# Interface substitutions in a nanobody designed against a CheW-like domain

## The starting design

The target is a CheW-like domain-containing protein from Eubacteriales, and the binder is a nanobody.

Target sequence: MGDVSSKQYIDVRLGSNLYGIDIKYIDNIIVMHNITRVPKSQPYFLGVINLRGEIIPIMSLRRKLGLEDDEFTESTRIMIIKPEPSAAPVGLIVDEVNEVITLEEENIEKFNYTDETKADYSEGIGKHGDDLINILNILELIYEKNE

Starting nanobody: EVQLQASGGGLVQAGGSLRLSCAASGRTDNIIAMAWFRQAPGKEREFVTAINLPVGSTSYTDSVKGRFTISRDNAKNTVYLEMNSLKPEDTAVYYCATKELKLEWDPWDEKDYDYWGQGTQVTVSS

This is the structural model for those sequences.
């Protein structure tokens, strides 16, 4: 928590792929709730939930990344994301949350920067045991103004 | 293991203020949240407030909103509870608790917290 030599990520699964989200943006992880649809919204915006009196917009990570559509299961989780303490939360649906991992900076390999690789919201690849984990730029993913 | 030292309790008149602190020591690099619970005589322990340490977001039970403020000093692994406009019903033993890096955190559920301090008595006279 204060050391600059390593960073902590939540390891999530979408299909057969693993993704890392910087824990500093993770306010909570909850099970699926009934989502109230909001008409005339972007395809990746599934609607809103009411969590202890707070209305939270819910986004599908699969749809935002252009993957096959969600199939909700008992493992499905909503990640409650806040870019800062007072920010409005955003919920992000993932297939499964595996664990919180700590990666040393030397175990994170940044992509060779090409225009093609920046478009997938990736900051690099983390190595955790035998697994390769795609580290997401979660703020760019959530706040991109593309329509 | 994690040890928690809560302090700052005492006797205060209604309308007064107190500042509680909770210092964490030991294996503190895995702590994701800290919270305050309280237990009045003859009552069940209840949630007061919590803070997510990485993000800094906070939660409060309704009866203390606007009067109590939780804050953190991550460099010292310490959280504080500023209690203002105290009422006799705030009289309780205040416990701090920590949550390690775990999934599915419900700030309000005392069973989600891994380590607990000994508590500090707050007494508010009328």

Numbering runs sequentially along each chain rather than following an antibody scheme. All structures and outcomes here come from computational prediction, and none is confirmed by experiment.

The nanobody sits across the target's Asp27–Ile30 strand. Its CDR1 and CDR2 loops meet the short helix at Ile23–Tyr25 and the residues just after it. CDR3 lies against the target's Asn28, Val97 and Val100 and forms salt bridges with Arg52 and Arg77. Each variant is made from, and compared with, the best design so far, called the template.

## Asn52Leu + Leu103Ile

The binder's Asn52, in CDR2, hydrogen-bonds to the backbone of target Ile26 and Asp27, while Leu103, in CDR3, rests on target Val97. Substituted together, they give a variant that underperforms in silico by a wide margin and cannot be placed reliably. Leucine's side chain cannot form asparagine's hydrogen bonds, a plausible cause, although isoleucine's branching may also contribute.

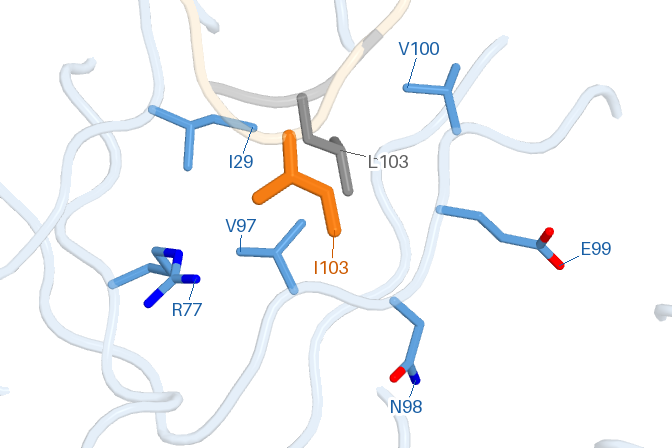
Leu103Ile near target Val97 and Val100, with the variant overlaid on the earlier pose (old side chain gray, new one orange, target residues blue). Here and below, any dashes link polar atoms that lie close in one sampled model; the discussion ignores those that don't recur across predictions.

## Glu104Leu + Trp108Tyr

Both substitutions fall in CDR3, where Glu104 forms a salt bridge with target Arg77 and Trp108 lies against target Arg52. The pair underperforms in silico, and its placement is uncertain. Removing a charge partner and shrinking an aromatic ring could each be responsible.

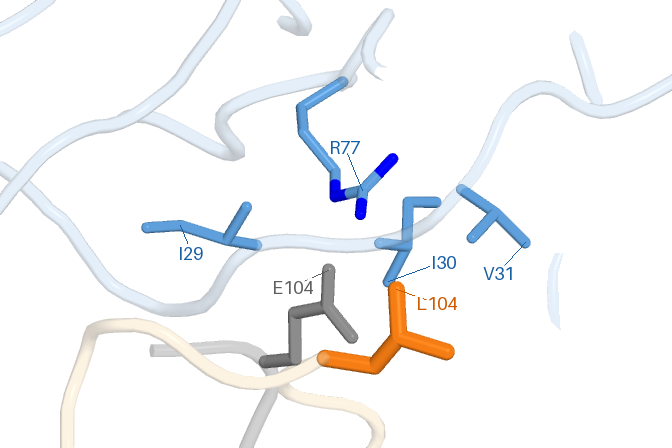
Glu104Leu with target Ile30, Val31 and Arg77.

## Glu104Ala

Here the binder's Glu104, the partner of target Arg77, is substituted alone. Alanine underperforms the template in silico, with no dependable binding mode. Since neither a small nor a large nonpolar residue has served here, the carboxylate probably matters.

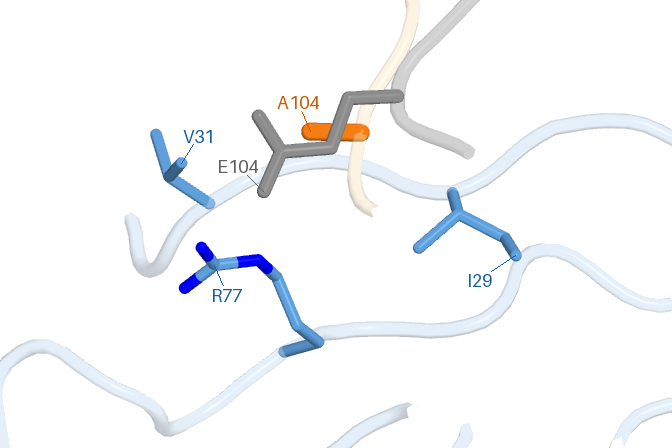
Glu104Ala with target Ile29, Val31 and Arg77.

## Val55Ile

Val55, in CDR2, nestles against target Tyr25, Ile26 and Lys82, and isoleucine lengthens it by one carbon. In silico the variant underperforms, and its position on the target is unresolved. The site may have little room to spare.

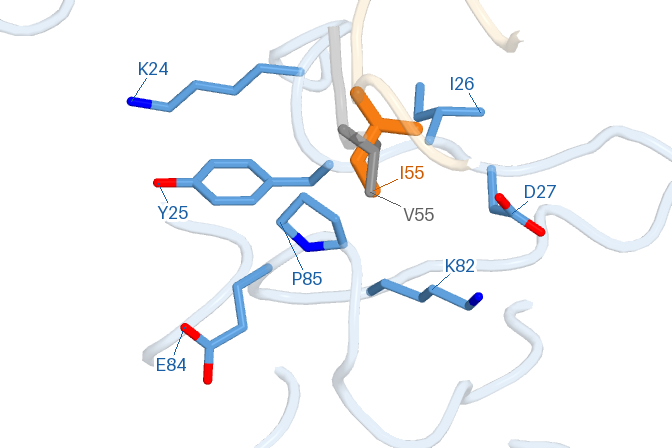
Val55Ile among target Tyr25, Ile26, Asp27 and Lys82.

## Trp105Tyr + Asp106Glu

In CDR3, Trp105 leans on target Asn28 and hydrogen-bonds to it through its own backbone, while Asp106 pairs with target Arg52. Both substitutions are conservative, yet the variant underperforms in silico and yields no trustworthy complex. The smaller ring, the longer acid or both may disturb the fit.

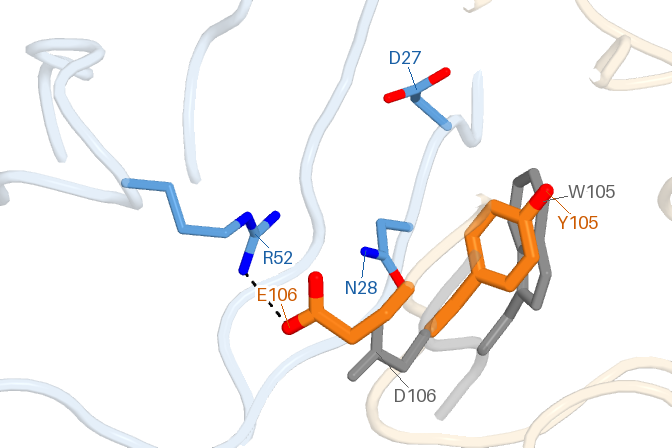
Trp105Tyr + Asp106Glu with target Asp27, Asn28 and Arg52.

## Trp108Tyr

The binder's Trp108, which lies against target Arg52, now becomes tyrosine on its own. The variant is about level with the template in silico and is not adopted. Tyr108 makes no persistent target contact, but the binder's Val55 gains contact with target Asp27, and Glu104 with Ile30. The tryptophan thus seems dispensable, which points to Glu104Leu as the main liability in the earlier pair.

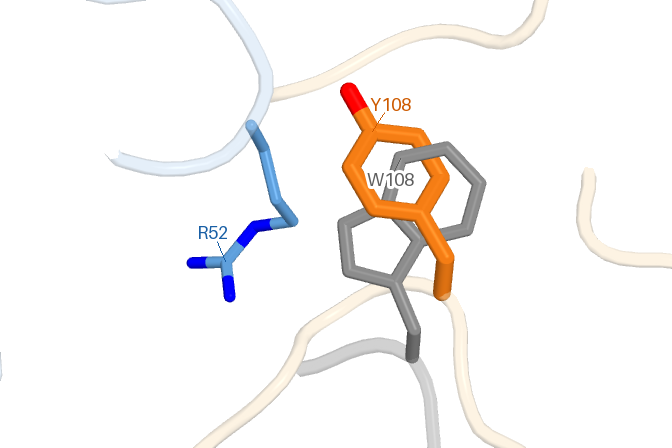
Trp108Tyr beside target Arg52.

## Leu101Pro

Leu101, in CDR3, makes a hydrophobic contact with target Val100. With proline in its place, the design underperforms in silico and settles into no reliable pose. Proline reaches less far and constrains the backbone, and either property could loosen the contact.

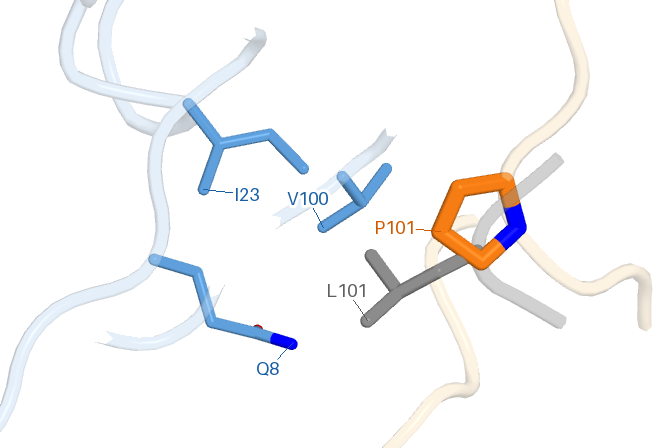
Leu101Pro near target Gln8, Ile23 and Val100.

## Asp29Phe + Leu103Asp

Asp29, in CDR1, only grazes target Met1 and Gln8, whereas Leu103 sits on target Val97. This combination underperforms in silico, leaving the arrangement of the complex in doubt. A charge facing valine is probably unfavorable, but the added phenylalanine cannot be excluded as a cause.

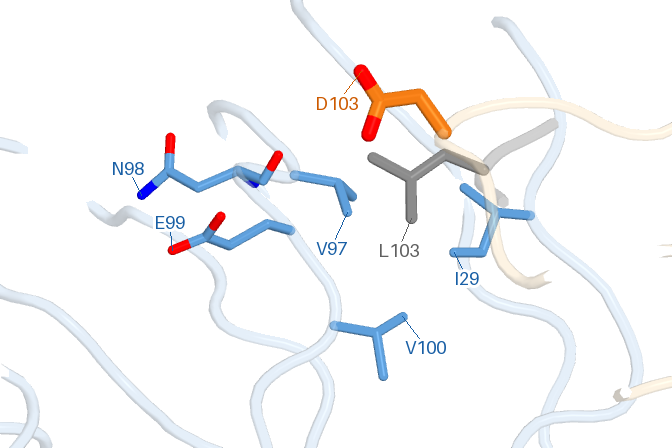
Leu103Asp near target Val97, Glu99 and Val100, with the variant overlaid on the earlier pose.

## Gly56Trp + Leu103Pro

Gly56, in CDR2, brushes target Pro85, and Leu103 again supplies the contact with target Val97. The variant underperforms heavily in silico, with no credible placement. Tryptophan may crowd CDR2 and proline may distort CDR3, but their effects cannot be separated.

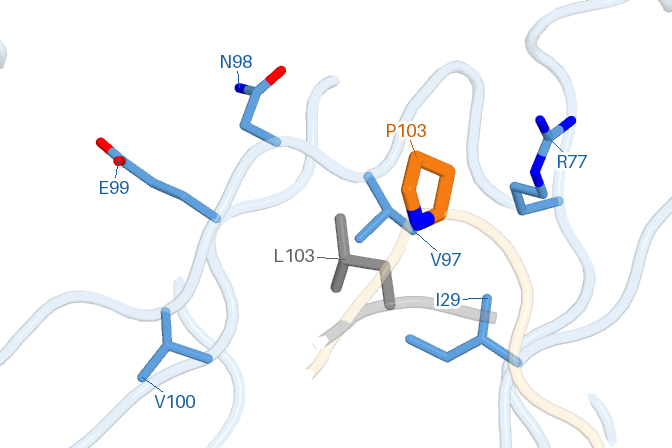
Leu103Pro with target Arg77, Val97 and Val100.

## Pro54Lys + Leu101Phe

Pro54, in CDR2, has only glancing contact with target Ile23 and Lys24, and Leu101 touches target Val100. The variant outperforms the template in silico and replaces it. Lys54 hydrogen-bonds to target Gln8 and lies along Ile23, while Phe101 reaches Ile10 and Ile29 as well as Val100. The binder's Asn52 loses its bond to the Ile26 backbone. Fuller coverage of hydrophobic surface and the new polar contact plausibly explain the gain, although neither substitution is tested alone.

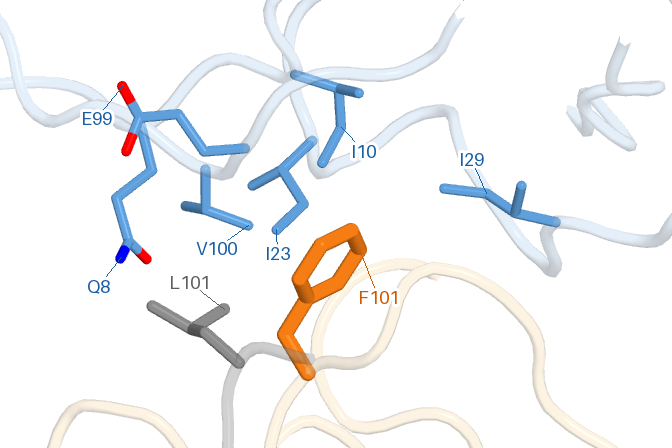
Leu101Phe among target Ile10, Ile29 and Val100.

## Asn52Gln

In the new template, the binder's Asn52 still hydrogen-bonds to the backbone of target Asp27. Glutamine keeps the amide and adds one methylene. It underperforms severely in silico, and the complex is no longer well defined. Reach, as well as polarity, appears to matter here.

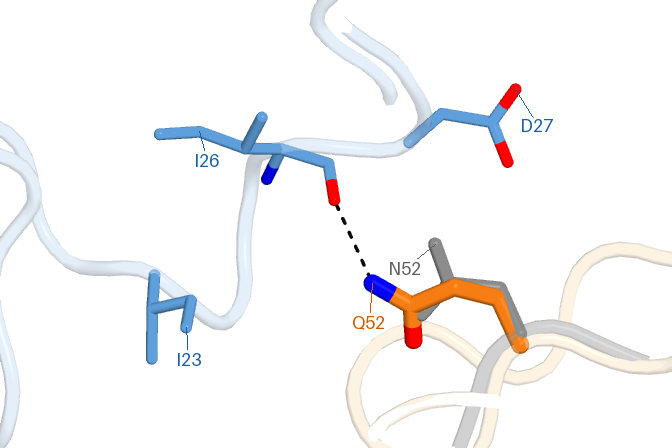
Asn52Gln with target Ile23, Ile26 and Asp27.

## Lys99Ile

The binder's Lys99, near the start of CDR3, has no lasting contact with the target. Isoleucine there outperforms the template by a large margin in silico, and the variant becomes the template. Ile99 likewise stays off the target, but Phe101 now also meets target Glu99, and Trp105 gains a further hydrogen bond to Asn28 and contact with Ile29. The effect seems indirect, perhaps because a β-branched hydrophobic residue steadies the loop.

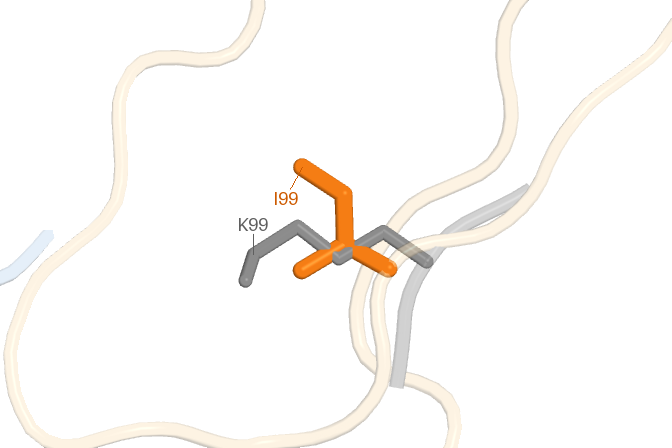
Lys99Ile, with no target residue near enough to be drawn.

## Lys54Arg

The binder's Lys54 bonds to target Gln8 and lies along Ile23, and arginine preserves its charge. In silico this variant underperforms. Arg54 keeps both contacts, and the binder's Glu104 gains packing against target Arg77, but Trp105 loses its backbone hydrogen bond to Asn28. The bulkier group may nudge the binder, although the local contacts do not explain the decline.

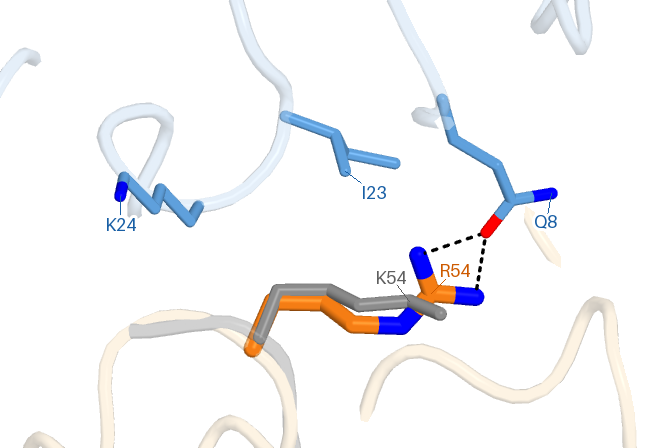
Lys54Arg with target Gln8, Ile23 and Lys24.

## Lys54Asp + Trp105Leu

These substitutions remove the binder's Lys54, which engages target Gln8 and Ile23, and Trp105, which holds target Asn28 and Ile29 through packing and hydrogen bonds. The result greatly underperforms the template in silico. The pose shifts: Asp54 touches only Lys24, and Leu105 retains just the backbone pairing with Ile29. The binder's Asn52 also loses its bond to Asp27, and Val55 leaves Ile26 and Asp27. Both loops seem to lose their hold, and either substitution could be the cause.

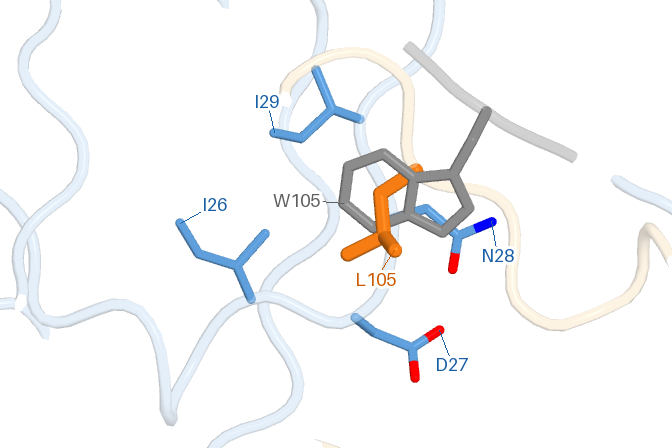
Trp105Leu with target Asp27, Asn28 and Ile29.

## Asn52Arg

Arginine replaces the binder's Asn52, whose amide bonds to the backbone of target Asp27. The variant underperforms by a wide margin in silico. Arg52 keeps that bond and adds a salt bridge to Asp27, and the binder gains contacts with target Lys24, Lys82 and Asn98. However, Val55 loses target Asp27, Phe101 loses Ile29, and Trp105 loses its backbone bond to Asn28. As with glutamine, the longer side chain probably disturbs the surrounding fit.

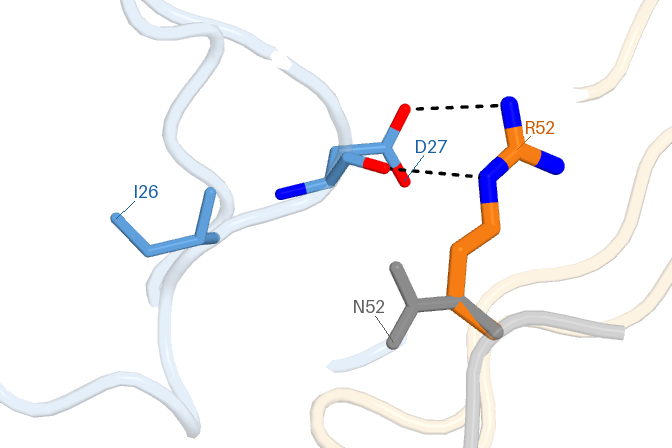
Asn52Arg with target Ile26 and Asp27.

## The resulting design

The best design carries Pro54Lys + Lys99Ile + Leu101Phe. It far outperforms the starting nanobody in silico, and its interface is predicted with confidence.

Final sequence: EVQLQASGGGLVQAGGSLRLSCAASGRTDNIIAMAWFRQAPGKEREFVTAINLKVGSTSYTDSVKGRFTISRDNAKNTVYLEMNSLKPEDTAVYYCATIEFKLEWDPWDEKDYDYWGQGTQVTVSS

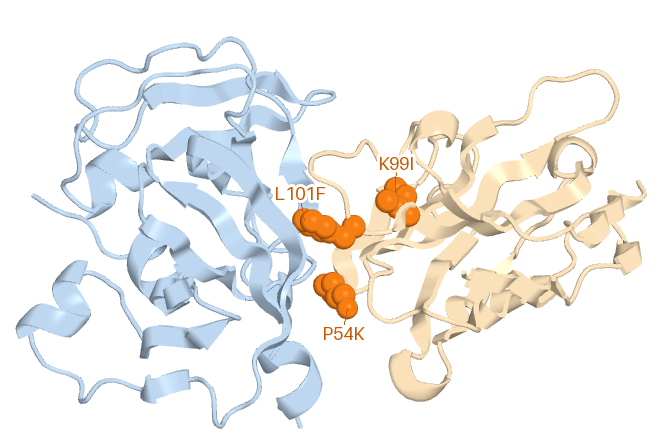
The final complex, with the target pale blue, the binder pale orange and the side chains that differ from the start as orange spheres.

## What the target asks of a binder

The predictions favor a close fit along the target's Asp27–Ile30 strand. In CDR2, this means a short amide at binder position 52, valine at 55, and lysine rather than arginine at 54, facing target Gln8 and Ile23. In CDR3, they favor isoleucine over lysine at 99, apparently to support the loop, and an acid at 104 for target Arg77.

Less certainly, because these positions change only in combinations, they favor phenylalanine at 101 over the target's Ile10, Ile29 and Val100, leucine at 103 against Val97, tryptophan at 105 on Asn28 and Ile29, and aspartate at 106 for Arg52. Position 108 tolerates tyrosine as well as tryptophan.

The predictions argue against longer side chains at binder positions 52 and 55, proline at 101 and nonpolar residues at 104. Even an added salt bridge can lower predicted binding when it comes at the expense of established contacts.